Target, a DUF2750 domain-containing protein from Pseudomonas: MNQKKLSGVAALSDTERAEYFVRKVADFEELWGGFENGWLQLEDKDNKKIIPFWPEEIFVQNYINENKVNASPRRIEISHFLEKWIPGMTKDDVKVLIFPIKESQGVLVTPNELADQLKEELEQYE

Starting nanobody, numbered sequentially along the chain: QVQLQESGGGLVQAGGSLRLSCAASGNTSSIGRMGWYRQAPGKEREFVAAIGRRGRTRYADSVKGRFTISRDNAKNTVYLQMNSLKPEDTAVYYCASIFLGYWGQGTQVTVSS

Folding the sequences together gives this model.
Amino acid sequence: MNQKKLSGVAALSDTERAEYFVRKVADFEELWGGFENGWLQLEDKDNKKIIPFWPEEIFVQNYINENKVNASPRRIEISHFLEKWIPGMTKDDVKVLIFPIKESQGVLVTPNELADQLKEELEQYE
Amino acid sequence: QVQLQESGGGLVQAGGSLRLSCAASGNTSSIGRMGWYRQAPGKEREFVAAIGRRGRTRYADSVKGRFTISRDNAKNTVYLQMNSLKPEDTAVYYCASIFLGYWGQGTQVTVSS
């Protein structure tokens, strides 16, 4: 099962993985990051902070393993993400990287762009 | 493949209560958010309530305070407790696996004045 999931994700484009991410996070009401004495973060060419997120534990664990990162998967509840993370990242000019994998870099968005997509996904069935 | 089956509908007088059940079978580990929807004759289907895997609930304004959605993950069953029923609650009630797009056949609820 885990290998099929990893292989299936590798076949998706960055955009398709971002769509998968939004649906899964809205559906399961959680998302994942890497944590060790602070949340896993990256920088762009201008030293702007970027925080990557994944829809499920298996994917963040795979990223950590493949990139030899000193971190462990940690879950973030969706309402806490929307209420605390989005405003904080916005204040600090932090970008979000949706679902990076070995095969592809993922989608870079602003915190508010991701928040809008998640809210729209949650509301489209109401 | 997920199959959903509603039960518990019926005829009740205004002010009364009913409890609907939605039993899921098949690949139930793939189920996340579950919801109840309703459709009255001549009207569009409308959202009633939803519940996530971890128990977070949401309600349409028209039912807040009167209806309670709950779930028992061990039984793969979602419930809708409907109290203080009104004639405008008369509808066919559908259970859904919201993000997977699976629907039950519906159960009739009729509230008489």

Every structure and outcome here reflects a computed prediction of the interface, not a laboratory measurement.

## Round 1: Gly32

The predicted effect of the binder substitution Gly32 to Ile on binding is negative. In CDR1, Gly32 only grazes the target's Asp27 and Phe28, and the variant cannot be placed reliably. A branched side chain may crowd this spot or restrict the loop. The starting design stays.

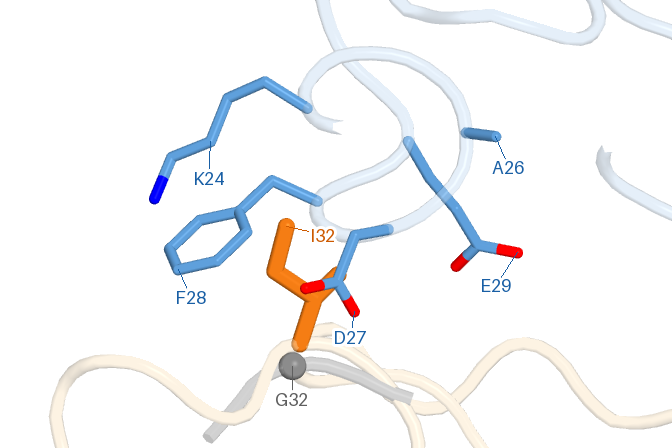
Gly32 to Ile, overlaid on the earlier pose, with the old residue in gray, the new one in orange and target residues, including Asp27 and Phe28, in blue. In every panel, a dashed line is a polar contact in that particular model; the text follows the consensus of the predictions, so the two can differ.

## Round 2: Arg54, Arg56, Phe99

Versus the best design so far, the variant with Arg54 to Ala, Arg56 to Glu and Phe99 to Leu is predicted to be the weaker binder. The CDR2 arginines form salt bridges with the target, Arg54 with Glu30 and Arg56 with Glu29 and Glu77. In CDR3, Phe99 rests against target Ala26, Asp27, Glu121 and Tyr125. The variant has no dependable pose, and either the lost charge pairing or the lost ring could be responsible. None of these substitutions is kept.

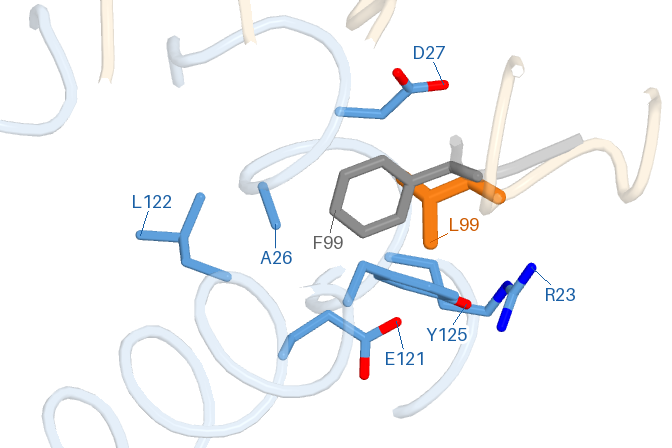
Phe99 to Leu, overlaid on the earlier pose, near target Ala26, Asp27, Glu121 and Tyr125.

## Round 3: Ile31, Gly32

For Ile31 to Asn with Gly32 to Leu, the modelled binding outlook is likely negative. Both original CDR1 residues brush the target's Phe28, and the new contacts are uncertain. Bulk at position 32 is again a suspect, though the polar residue at 31 may contribute. The starting design remains.

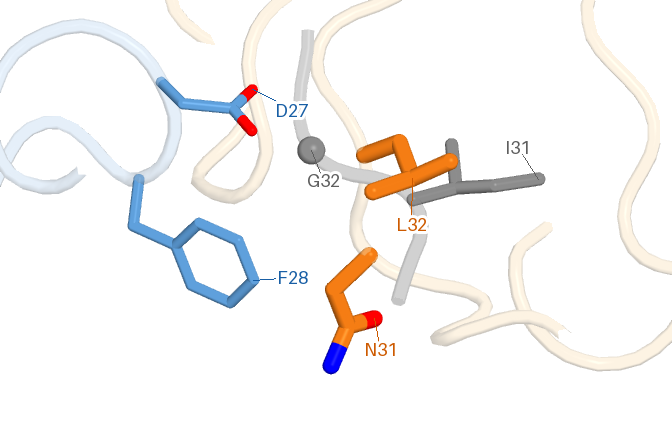
Ile31 to Asn and Gly32 to Leu, overlaid on the earlier pose, beside target Asp27 and Phe28.

## Round 4: Phe99

The computed effect of Phe99 to Tyr on binding is positive. The ring still lies against target Ala26, Asp27, Glu121 and Tyr125. A backbone hydrogen bond to target Arg23 gives way to packing, and a hydrogen bond forms to the backbone of Glu121. The added hydroxyl plausibly supplies a polar anchor while preserving the aromatic fit. Tyr99 is carried forward.

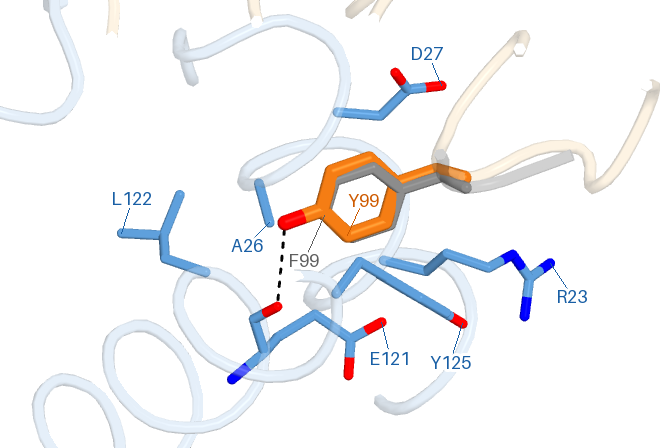
Phe99 to Tyr among target Arg23, Ala26, Asp27, Glu121 and Tyr125.

## Round 5: Arg33, Arg54, Leu100

Versus the best design so far, the variant with Arg33 to Leu, Arg54 to Lys and Leu100 to Ile is expected to bind far more weakly. Arg33 in CDR1 makes backbone hydrogen bonds with target Asp27 and a salt bridge with Glu126. No trustworthy pose emerges for the variant. Leucine cannot replace that salt bridge, which makes it a likelier cause than the conservative substitutions, but none is tested alone. All are dropped.

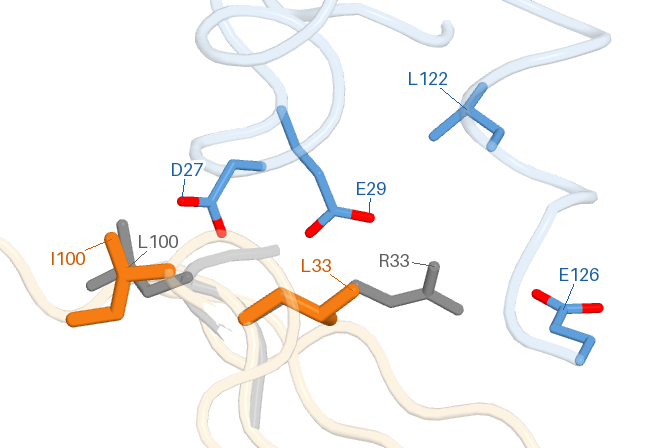
Arg33 to Leu and Leu100 to Ile, overlaid on the earlier pose, with target Asp27, Glu29, Leu122 and Glu126.

## Round 6: Arg53

The predicted binding outlook for Arg53 to Tyr is strongly negative. Arg53 in CDR2 leans on the target's Phe28. Tyrosine could in principle pack there too, yet the variant's placement is unreliable, and the contacts do not explain so large a loss. Arg53 stays.

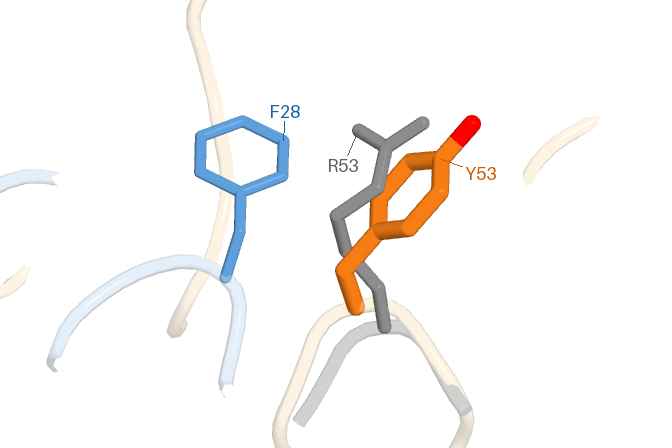
Arg53 to Tyr beside target Phe28.

## Round 7: Arg53, Tyr99

The modelled effect of Arg53 to Asn with Tyr99 to Lys on binding is strongly negative. The new contacts cannot be assigned with confidence. Asparagine may be too short to cover target Phe28, while lysine lacks the flat ring that fits against target Ala26 and Tyr125. Neither is retained.

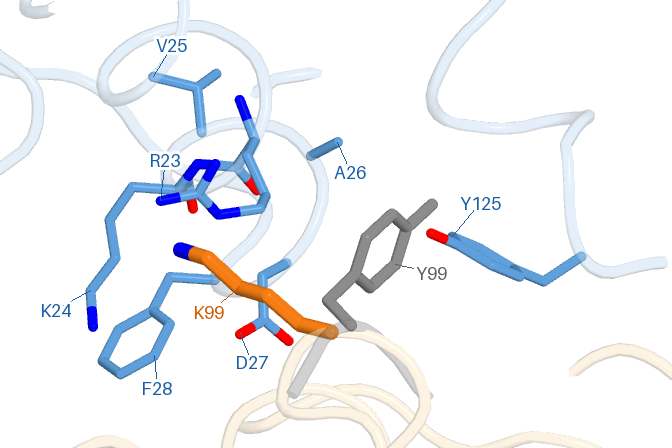
Tyr99 to Lys, overlaid on the earlier pose, near target Arg23, Ala26, Asp27 and Tyr125.

## Round 8: Arg56

Versus the best design so far, the Arg56 to Asp variant is predicted to be the weaker binder. Arg56 forms a salt bridge with target Glu29, whereas Asp56 puts a negative charge next to the same carboxylate. Trading attraction for repulsion is the likely explanation. Arg56 stays.

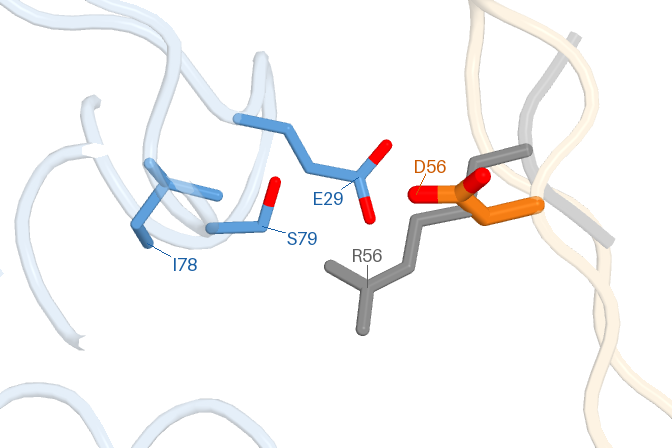
Arg56 to Asp with target Glu29, Ile78 and Ser79.

## Round 9: Gly32, Tyr99

For Gly32 to Pro with Tyr99 to Arg, the computed binding outlook is strongly negative. The variant finds no convincing position on the target. Proline may distort the backbone beside the binder's Arg33, and arginine gives up the aromatic packing at 99, even though its charge might suit the nearby acids. Both are discarded.

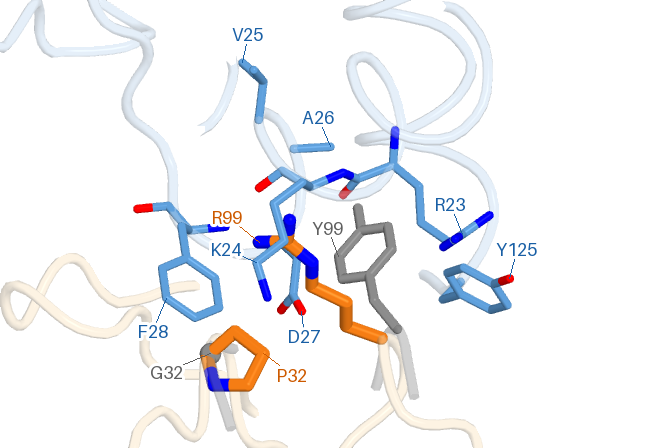
Gly32 to Pro and Tyr99 to Arg, overlaid on the earlier pose, near target Ala26, Asp27, Phe28 and Tyr125.

## Round 10: Leu100

The expected effect of Leu100 to Phe on binding is strongly negative. Leu100 in CDR3 makes only glancing contact with target Asp27, and the variant's pose is uncertain. So light a contact does not explain the result, although the larger ring might disturb the loop carrying Tyr99. Leu100 stays.

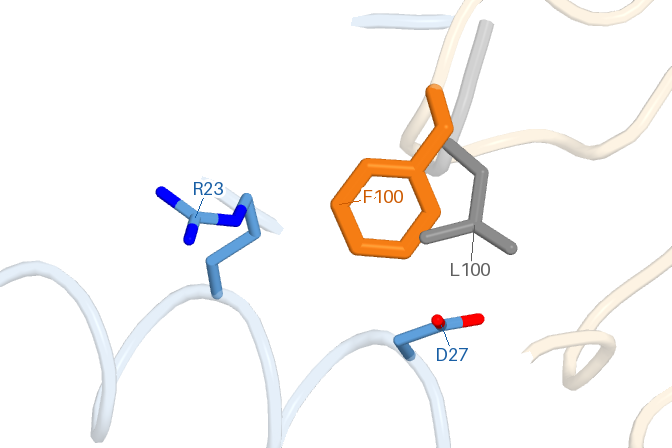
Leu100 to Phe, overlaid on the earlier pose, beside target Arg23 and Asp27.

## Round 11: Ile31, Arg53, Tyr99

Versus the best design so far, the variant with Ile31 to Leu, Arg53 to Pro and Tyr99 to Phe is modelled as a far weaker binder. It cannot be positioned reliably. Returning to phenylalanine removes the hydroxyl favored in round 4, and the other substitutions both alter residues next to target Phe28. Their shares of the loss cannot be separated, and none is kept.

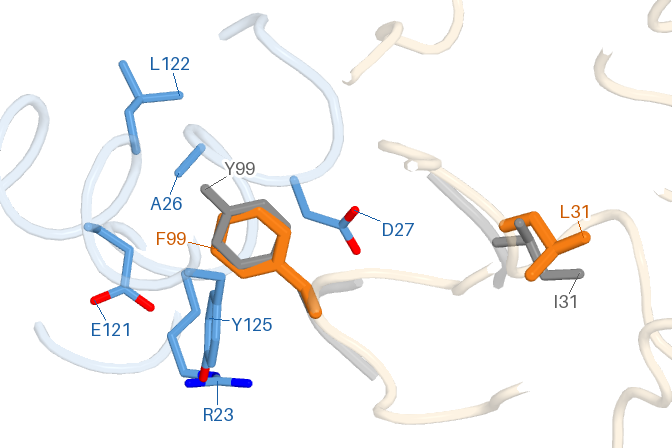
Tyr99 to Phe and Ile31 to Leu, with target Ala26, Asp27, Glu121 and Tyr125.

## Round 12: Gly32, Gly52

For Gly32 to Ile with Gly52 to Phe, the predicted binding outlook is strongly negative. Gly52 in CDR2 just reaches target Glu29, and the variant gives no clear binding geometry. The loss is larger than with Ile32 alone in round 1, suggesting that a ring at 52 adds crowding, although the parent designs differ. Both glycines stay.

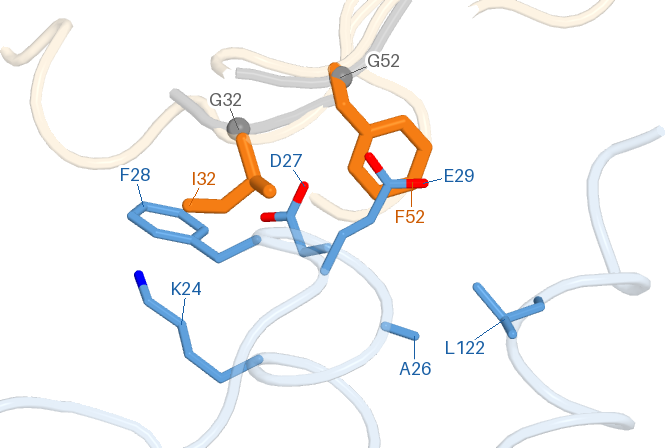
Gly32 to Ile and Gly52 to Phe, overlaid on the earlier pose, near target Asp27, Phe28 and Glu29.

## Round 13: Ser30

The computed effect of Ser30 to Arg on binding is strongly negative. Ser30 in CDR1 skims the target's Lys24, Asp27 and Phe28. With no reliable pose for the variant, the cause is conjectural: a long, positive side chain may crowd this edge or repel Lys24. The substitution is dropped.

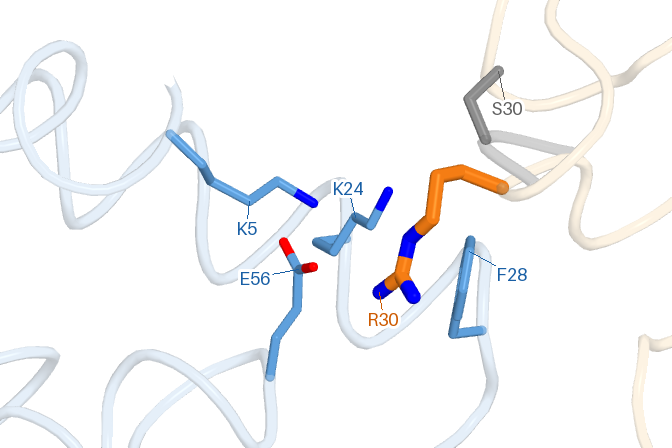
Ser30 to Arg, overlaid on the earlier pose, with target Lys5, Lys24, Phe28 and Glu56.

## Round 14: Arg53, Arg58, Tyr99

Versus the best design so far, the variant with Arg53 to Pro, Arg58 to Lys and Tyr99 to Phe is expected to be the weaker binder. Pro53 still packs against target Phe28. In CDR2, Lys58 touches target Glu126 without the salt bridge that arginine makes. Phe99 regains the backbone hydrogen bond to target Arg23 but loses the bond to Glu121. The lost links to the glutamates plausibly explain the decline, and nothing is carried forward.

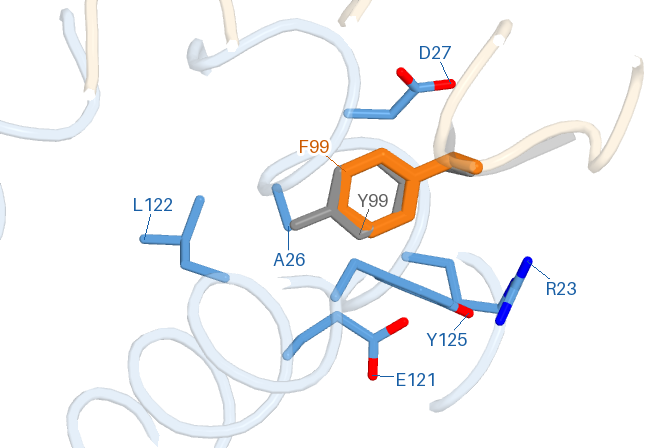
Tyr99 to Phe among target Arg23, Ala26, Asp27, Glu121 and Tyr125.

## Round 15: Ile31, Arg58, Tyr99

For Ile31 to Leu, Arg58 to Lys and Tyr99 to His together, the modelled binding outlook is likely positive. His99 loses contact with target Arg23 but keeps the ring packing against Ala26, Asp27, Glu121 and Tyr125, and its hydrogen bond goes to the Glu121 side chain in place of the backbone. This time Lys58 both packs against target Glu126 and forms a salt bridge with it. Leu31, like isoleucine, only grazes target Phe28.

The binder's Arg33 also gains a hydrogen bond to the backbone of target Leu122. A compact polar ring seems suited to the acidic surroundings of position 99, but no single substitution can take the credit. All three are carried forward.

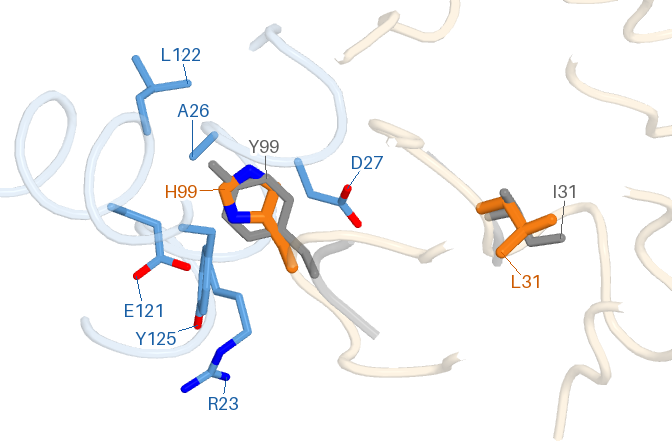
Tyr99 to His and Ile31 to Leu, with target Ala26, Asp27, Glu121, Leu122 and Tyr125.

## Round 16: Gly32, Leu100

The predicted effect of Gly32 to Ser with Leu100 to Asp on binding is strongly negative. Both original residues lightly touch target Asp27, and the variant's contacts are unresolved. Asp100 might repel that carboxylate, and even serine may be unwelcome at 32. Neither is kept.

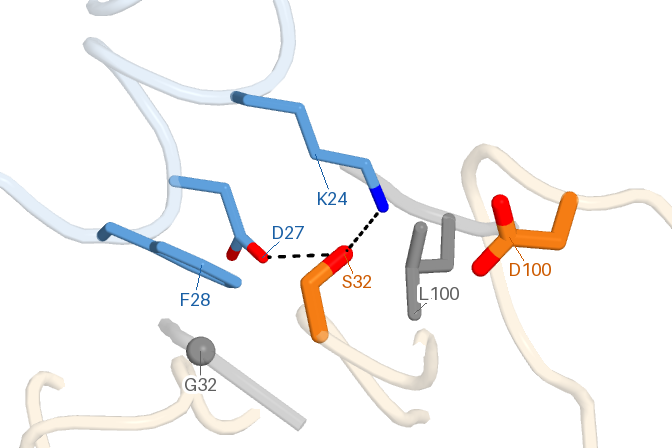
Gly32 to Ser and Leu100 to Asp, overlaid on the earlier pose, near target Lys24, Asp27 and Phe28.

## Round 17: Ser30, Lys58

Versus the best design so far, the variant with Ser30 to Asp and Lys58 to Asn is predicted to be the stronger binder. Asp30 keeps the same faint contacts with target Lys24, Asp27 and Phe28. Asn58 replaces the packing and salt bridge at target Glu126 with a hydrogen bond, and the binder's Ala50 now rests against that glutamate. The binder's Arg33 regains a salt bridge with target Glu29, while losing its packing against Asp27 and Glu29 and its hydrogen bond to Leu122.

The shorter residue at 58 may let Glu126 settle closer, and Asp30 may complement Lys24 at a distance. The contacts do not establish which matters. Both substitutions are kept.

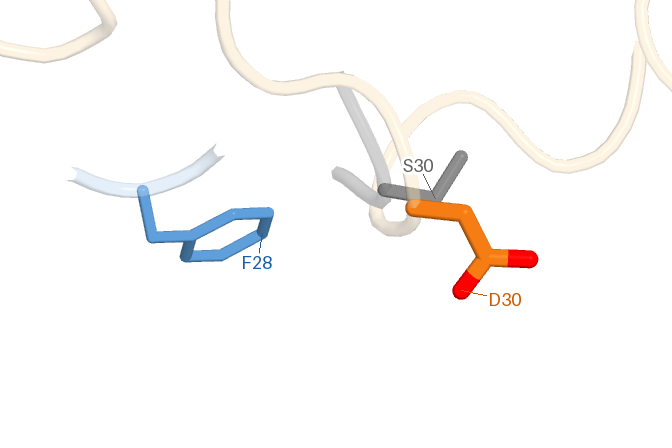
Ser30 to Asp beside target Phe28.

## Final design

The best design overall comes from round 17: QVQLQESGGGLVQAGGSLRLSCAASGNTSDLGRMGWYRQAPGKEREFVAAIGRRGRTNYADSVKGRFTISRDNAKNTVYLQMNSLKPEDTAVYYCASIHLGYWGQGTQVTVSS

It differs from the start by Ser30 to Asp, Ile31 to Leu, Arg58 to Asn and Phe99 to His. Its predicted binding is far better than that of the starting design, with moderate confidence in the modelled interface.

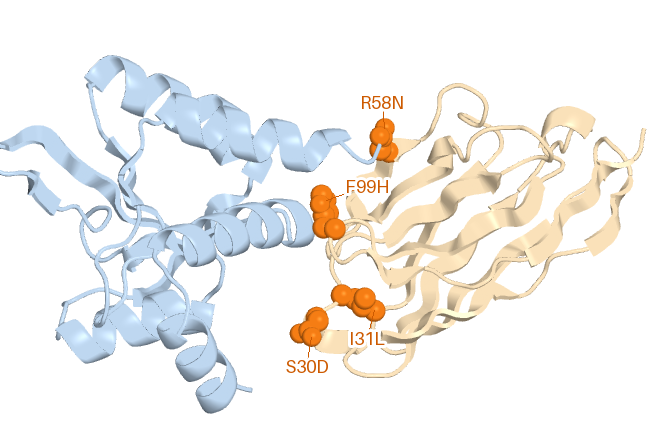
The whole final complex, with the target in pale blue, the binder in pale orange and the side chains that differ from the start as orange spheres.

## What this target wants

The predictions favor positive side chains facing the target's acidic patch: binder Arg33 pairs with Glu29 and Glu126, Arg54 with Glu30 despite the target's nearby Arg75, and Arg56 with Glu29. Arg33 also holds target Asp27 through backbone hydrogen bonds. At binder position 58, a neutral hydrogen-bonding residue can serve Glu126, at least when paired with Asp30.

At binder position 99, they favor a ring that packs among target Ala26, Asp27 and Tyr125 and can hydrogen bond to Glu121. Tyrosine improves on phenylalanine alone, and histidine does well in combination. The remaining support comes from binder Arg53 on target Phe28, binder Tyr37 and Ile98 at target Tyr125, and binder Phe47 and Ala50 at target Glu126. Of these, only Arg53 is varied here.

In the binder, the predictions argue against an acid at 56, arginine at 30, isoleucine at 32, tyrosine at 53 and phenylalanine at 100. They also favor keeping Gly32, Arg33, Gly52 and a ring at 99, though most of that evidence comes from combined substitutions. Even positions that scarcely meet the target appear to tolerate added bulk poorly.